# Antibody Fv variants against a bacterial GIY-YIG domain-containing protein

The surface that the antibody Fv covered on this bacterial GIY-YIG domain-containing protein was largely helical. It offered a patch of leucine, alanine, isoleucine and glycine, bordered by charged side chains and flanked by loops, one of them rich in aspartate and lysine. Everything said here about binding, structures and outcomes alike, came from computational prediction rather than measurement.

Target sequence: MHSKRTLHHHVYVVLLDEGIAQLRSVQKLNPDRDLKKPCVYVGMTGIAPSLRFKKHKAGYKSSRYVRTYGIRLMPELYEALNPLSYDEAVIAEQGLARKLRSEGYTVVGGH

Starting Fv: VH: QVQLVQSGAEVKKPGASVKVSCKAFGYTFTSYDMHWVRQAPGQGLEWVGWISHSGSKTNYAQKFQGRVTMTRDTSISTAYMELSRLRSDDTAVYYCARWTDSLLIFDIWGQGTMVTVSS VL: DIQMTQSPSSVSASVGDRVTIACRASESIVVFLNWYQQRPGKAPQLLIYAARKLRSGVPSRFSGSGSGTDFTLTINSLQPEDFATYYCQQFFKTPLTFGGGTKLEIK

Predicted complex (target, then binder):
Amino acid sequence: MHSKRTLHHHVYVVLLDEGIAQLRSVQKLNPDRDLKKPCVYVGMTGIAPSLRFKKHKAGYKSSRYVRTYGIRLMPELYEALNPLSYDEAVIAEQGLARKLRSEGYTVVGGH
Amino acid sequence: QVQLVQSGAEVKKPGASVKVSCKAFGYTFTSYDMHWVRQAPGQGLEWVGWISHSGSKTNYAQKFQGRVTMTRDTSISTAYMELSRLRSDDTAVYYCARWTDSLLIFDIWGQGTMVTVSS
Amino acid sequence: DIQMTQSPSSVSASVGDRVTIACRASESIVVFLNWYQQRPGKAPQLLIYAARKLRSGVPSRFSGSGSGTDFTLTINSLQPEDFATYYCQQFFKTPLTFGGGTKLEIK
């Protein structure tokens, strides 16, 4: 029996406060950023993205970017890709981060 | 209604330039990036490049680098693609297309502009 | 650049037939693939997004499958209005690239 049980994973995108763009490490990761595009975090999860975001904000296995700068989910940037298998989500997270960065977003995460 | 309306057909000689316009109706022009796609007669679709919603960033396919310029005028909701140093293999229908991240697709296309390059 | 290879380049089929069109990416694009239909003299229109999701309003006889490098568009019970050219398109990397197209001729 195949596939349907393996589509429990999600990629997601969090809107970040624009103050994150002041960090030199973030600037180095985003040399082609467009100042008119949002700052975002890209991740993947085996649970609902809304629950994962709440866990970030509460500090549970959290990204420092999301805990400190996270504002809200941006489902308009990722919902079309979900749901995914684990193996698909691992690669889609990286691909989505690269795609958004190429479009001028300031992107962190995507590992 | 949401639509993109392009300028009319053009006939050009080799070495000339062409500037195609694409006017947006029925949506917030500055909220969406604009792409350009061309199609030579009897051939497939070829991505030319993209201009960001604000006009501050462009990205062109390598084969057009140095010959294409994409701009936009937000006061009249119009995007432009200018292709210079035309040659016969630039003969194609040129489409503008809106990219939407909500479905990750080209959701609205212009009607196309035929550009014919002949000696 | 990611090359998209589409096969066959053309196919003739009868109304009611099942038609399968293949698309292969030169590297993994996961599910970052769309299918478009283009009628003669018209701009392309979306059928399938994210490899396997049907756009609202598209007939259920259309379906998409695949992930990674190999993708398939299937038309079950072909109708006369399905005469068109079909393109796959990847959006994993710029430059965005299309398959060469499959012209479907209905007899």

Numbering is sequential along each chain. Binder residues carry HC for the heavy chain or LC for the light chain, and residues without a prefix belong to the target. Each variant was made from the current lead and compared with it, beginning with the starting Fv.

Variant 1. Mutating HC lysine 57 to tyrosine and LC valine 31 to serine was predicted to be severely damaging. The lysine, in CDR-H2, had hydrogen-bonded to the Asp32 backbone and rested against Gly104, while the valine, in CDR-L1, had covered Leu84. The variant could not be placed reliably on the target, and either mutation may have been responsible.

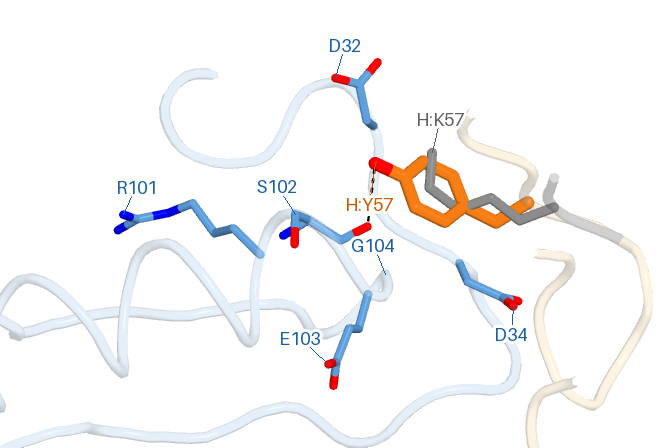
HC lysine 57 (gray) to tyrosine (orange), with target residues including Asp32 and Gly104 in blue. Here and below, any dashes link polar atoms that lie close in one sampled model; the text counts only contacts that most of the models share.

Variant 2. LC arginine 52 to lysine, paired with LC phenylalanine 92 to tyrosine, was also predicted to be very damaging. The CDR-L2 arginine had formed a salt bridge with Glu88, and the CDR-L3 ring had lain against Gly95 and Arg98. Conservative as both mutations were, they left no dependable model of the complex.

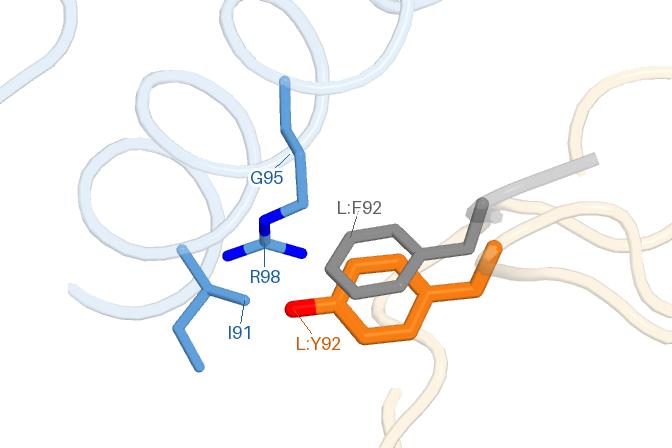
LC phenylalanine 92 to tyrosine, beside target Ile91, Gly95 and Arg98.

Variant 3. For LC phenylalanine 92 to aspartate, the predicted effect was strongly damaging. No convincing binding arrangement emerged. A helical glycine such as Gly95 leaves a shallow space that a ring can cover, and a short, charged carboxylate was probably a poor substitute there.

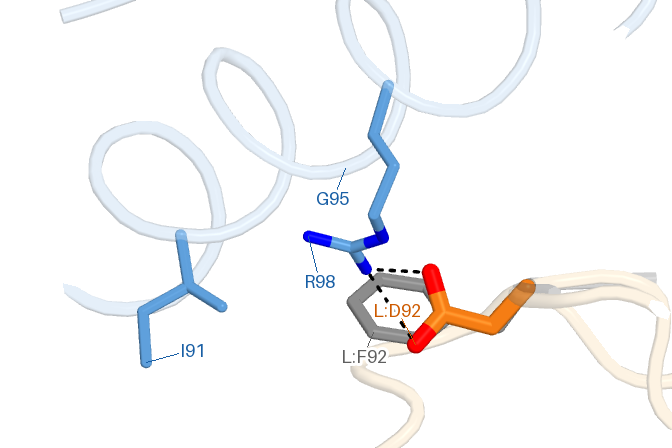
LC phenylalanine 92 to aspartate, with target Ile91, Gly95 and Arg98.

Variant 4. LC lysine 53 to arginine was predicted to be highly advantageous, and this variant became the current lead. Both side chains reached from CDR-L2 to the backbone of Ala80 and Asn82, although the broader guanidinium group may have suited those carbonyls better. Elsewhere, LC Val31 gained contact with Leu81, LC Ala50 met Ala80, and HC Asp101 hydrogen-bonded to Tyr105. In exchange, LC Arg52 lost its salt bridge to Glu88, HC Ser102 its backbone bond to Glu76, and HC Leu104 its packing against Ala80, suggesting that the interface had resettled.

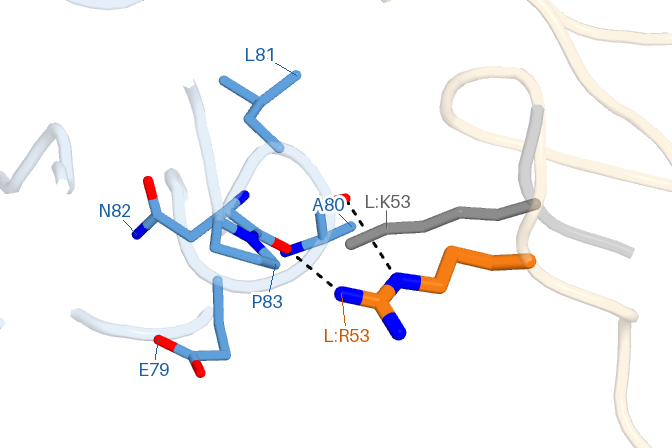
LC lysine 53 to arginine, alongside target residues Glu79 through Pro83.

Variant 5. Changing HC serine 52 to glutamate was predicted to be severely damaging. This CDR-H2 serine had only grazed Asp34. A longer, acidic side chain might have crowded the site or repelled Asp34, but there was no trustworthy complex in which to check.

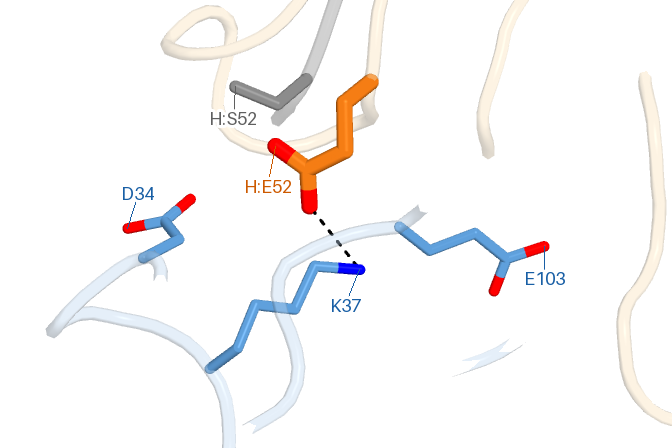
HC serine 52 to glutamate, near target Asp34, Lys37 and Glu103.

Variant 6. Together, HC serine 54 to lysine and LC valine 31 to isoleucine were predicted to be very damaging. The serine had hydrogen-bonded to Asp34 and touched Lys36, and the valine had sat against Leu81 and Leu84. Both replacements added bulk at existing contacts, a plausible cause, though the variant's placement was too uncertain to confirm it.

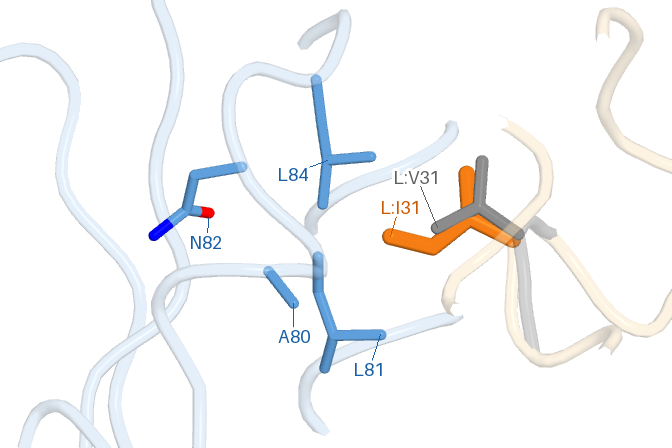
LC valine 31 to isoleucine, laid onto the earlier design's pose near target Leu81 and Leu84.

Variant 7. HC histidine 53 to aspartate was predicted to be damaging. The CDR-H2 histidine had leaned on Lys36 and Lys37. The aspartate made a salt bridge with Lys37 but also lay close to Asp34, and that repulsion may have outweighed the new pairing. HC Lys57 gained contact with Gly104, while HC Ser54 lost its packing against Lys36 and LC Phe32 against Gly95.

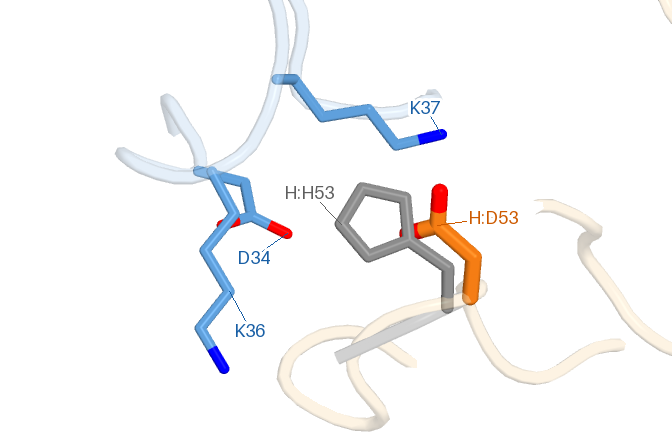
HC histidine 53 to aspartate, with target Asp34, Lys36 and Lys37.

Variant 8. The combination of HC histidine 53 to serine and HC lysine 57 to leucine was predicted to be advantageous, and both mutations entered the current lead. The serine gave up the histidine's packing and merely brushed Lys37. The leucine, like the lysine before it, made only glancing contacts around Asp32 and Gly104. Packing was also lost between HC Ser54 and Lys36 and between LC Phe92 and Arg98, so the contacts did not explain the gain.

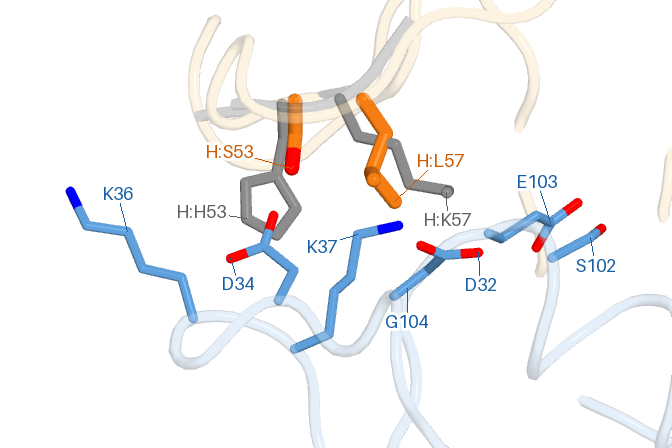
HC lysine 57 to leucine and HC histidine 53 to serine, near target Asp32, Asp34, Lys36, Lys37 and Gly104.

Variant 9. On its own, LC phenylalanine 92 to tyrosine was predicted to be strongly damaging. The tyrosine kept the contacts with Ile91 and Gly95 and the backbone hydrogen bond to Arg98. It even added packing against Arg98 and a hydrogen bond to the Ile91 backbone, while only a bond from LC Ser67 to Arg5 disappeared. These contacts hardly accounted for the result, though partly burying a hydroxyl may have been costly.

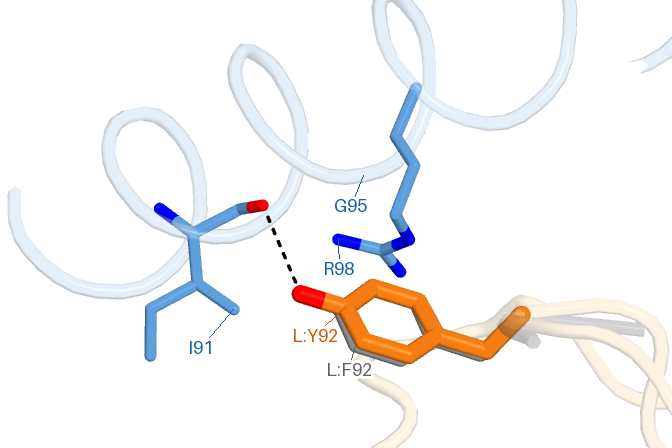
LC phenylalanine 92 to tyrosine, shown against target Ile91, Gly95 and Arg98.

Variant 10. LC phenylalanine 32 to threonine was predicted to be severely damaging. This CDR-L1 ring had spanned Leu81, Ala92 and Leu96 in the nonpolar patch. A small, branched threonine presumably could not fill that space, and the Fv found no well-defined position on the target.

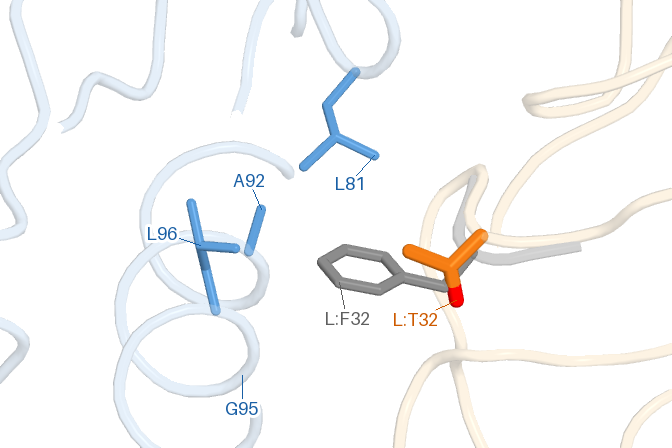
LC phenylalanine 32 to threonine, among target Leu81, Ala92, Gly95 and Leu96.

Variant 11. With HC serine 52 to tyrosine, the predicted effect was again very damaging. The serine had made only marginal contact with Asp34, and the variant gave no reliable complex. Since both glutamate and neutral tyrosine fared badly here, limited room seemed a simpler explanation than charge alone.

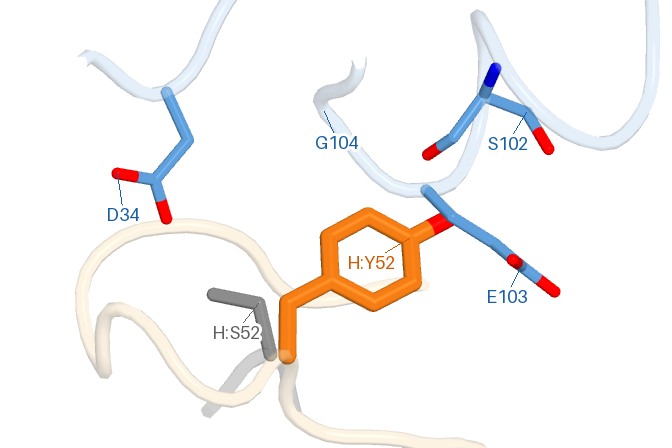
HC serine 52 to tyrosine, laid onto the earlier design's pose near target Asp34, Ser102, Glu103 and Gly104.

Variant 12. Mutating LC alanine 50 to proline along with LC phenylalanine 92 to tyrosine was predicted to be highly damaging. The CDR-L2 alanine had rested on Ala80, and the phenylalanine on Ile91 and Gly95. The new contacts could not be modelled with confidence. Because the tyrosine had already fared badly alone, the result said little about the proline.

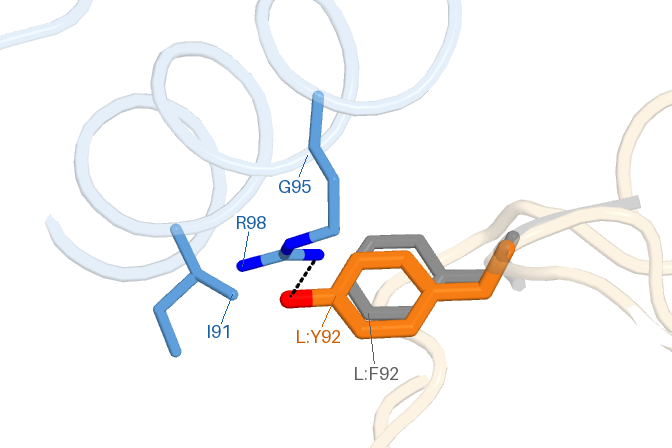
LC phenylalanine 92 to tyrosine, next to target Ile91, Gly95 and Arg98.

Variant 13. HC tryptophan 99 to tyrosine, with LC valine 31 to methionine, was predicted to be strongly damaging. In CDR-H3, the tyrosine traded packing against Lys99 for hydrogen bonds to Lys99 and Glu103 and packing against the latter. The methionine scarcely engaged Leu81 and Leu84, which the valine had covered. Although LC Arg53 gained packing against Ala80, HC Ser56 lost its bond to Asp34, and HC Asp101 lost hold of Leu77 and Lys99. The new polar contacts apparently did not repay these losses, but neither mutation could be singled out.

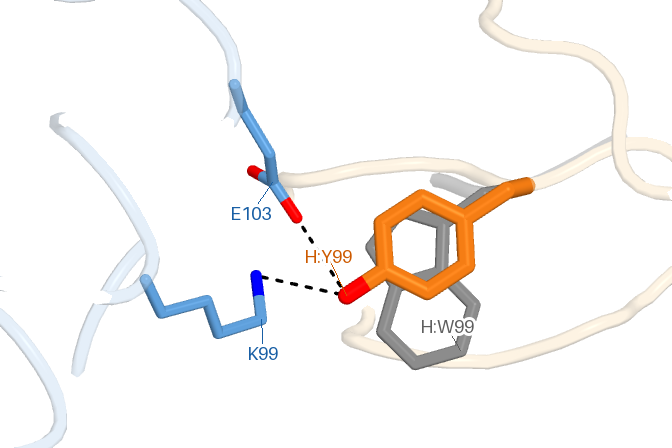
HC tryptophan 99 to tyrosine, with target Lys99 and Glu103.

Variant 14. The pair HC aspartate 101 to tryptophan and LC arginine 52 to tryptophan was predicted to be severely damaging. The CDR-H3 aspartate had touched Leu77, paired with Lys99 and hydrogen-bonded to Tyr105. Its replacement spread across Leu77, Lys99, Leu100 and Glu103, donating a hydrogen bond to the last. The LC arginine had bonded to the backbone of Leu81, Asn82 and Pro83, whereas tryptophan there only skimmed Asn82. Losing that network, along with the contact between LC Phe32 and Leu96, may have outweighed the added packing.

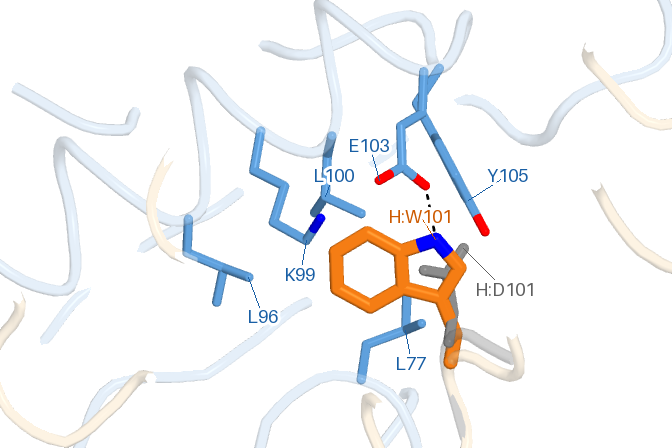
HC aspartate 101 to tryptophan, among target Leu77, Lys99, Leu100, Glu103 and Tyr105.

Variant 15. HC aspartate 101 to arginine and HC leucine 104 to glycine were jointly predicted to be advantageous, and both passed into the current lead. The arginine only brushed Leu77 and Tyr105, and the glycine gave up the leucine's contact with Leu81. HC Trp99 exchanged packing against Lys99 for a hydrogen bond to Glu103, HC Ser102 met Glu76, and HC Ser54 regained Lys36, while LC Val31 lost Leu84. Removing a negative charge near Glu103, or letting CDR-H3 relax, may have compensated for the lost Lys99 salt bridge, but the mutations were not tested separately.

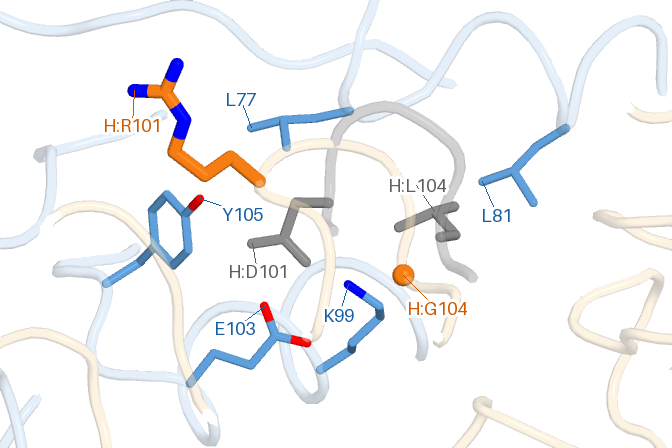
HC aspartate 101 to arginine and HC leucine 104 to glycine, with target Leu77, Leu81, Lys99, Glu103 and Tyr105.

Variant 16. LC serine 28 to threonine was predicted to be tolerated, with an essentially neutral effect, and the current lead stayed unchanged. The extra methyl group turned a glancing CDR-L1 contact with Ile91 into closer packing, perhaps too peripheral to matter.

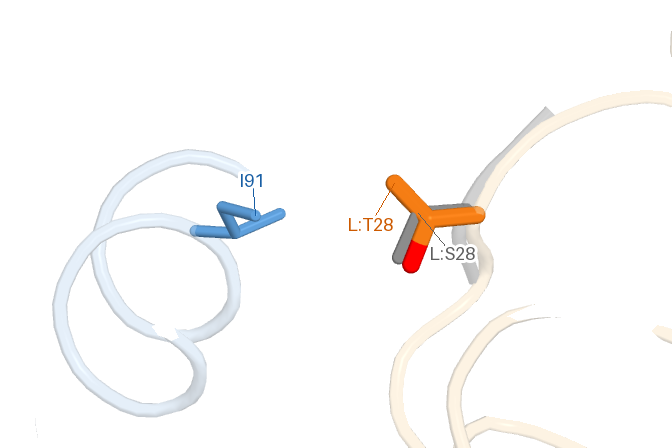
LC serine 28 to threonine, beside target Ile91.

The best design overall was variant 15, which carried LC Arg53 with HC Ser53, HC Leu57, HC Arg101 and HC Gly104. It was predicted to be far better than the starting Fv, and its interface was modelled with confidence.

Final Fv: VH: QVQLVQSGAEVKKPGASVKVSCKAFGYTFTSYDMHWVRQAPGQGLEWVGWISSSGSLTNYAQKFQGRVTMTRDTSISTAYMELSRLRSDDTAVYYCARWTRSLGIFDIWGQGTMVTVSS VL: DIQMTQSPSSVSASVGDRVTIACRASESIVVFLNWYQQRPGKAPQLLIYAARRLRSGVPSRFSGSGSGTDFTLTINSLQPEDFATYYCQQFFKTPLTFGGGTKLEIK

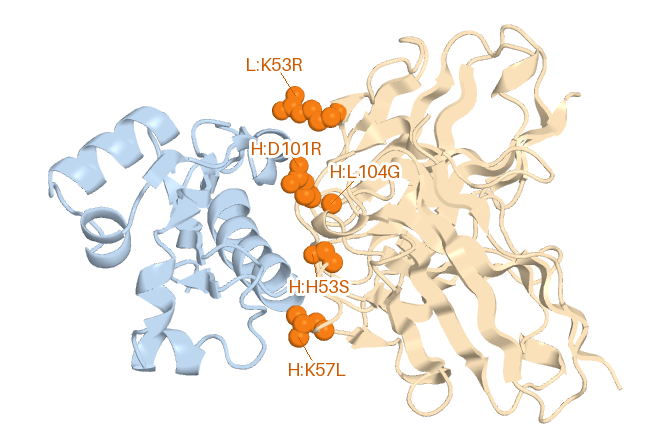
The final complex, with the target in pale blue, the binder in pale orange and side chains that differ from the start as orange spheres.

Taken together, the predictions favored nonpolar light-chain residues over the target's helices: phenylalanine at LC 32 against Leu81, Ala92 and Leu96, and phenylalanine at LC 92 over Ile91, Gly95 and Arg98, with valines at LC 30 and 31 alongside. Arginines at LC 52 and 53 bonded to the backbone from Ala80 to Pro83, and the one at LC 53 gave the only gain traceable to a single mutation.

On the heavy chain, the favored design presented small, neutral serines at HC 52, 53, 54 and 56 to the charged loop around Asp34. It paired HC Asp33 with Lys37 and set HC Trp50 and HC Trp99 against Glu103. HC Ser53 with HC Leu57, and HC Arg101 with HC Gly104, were supported only as pairs. The predictions argued against large side chains at HC 52, acidic ones beside Asp34, a small polar residue at LC 32, and either a hydroxyl or a negative charge at LC 92.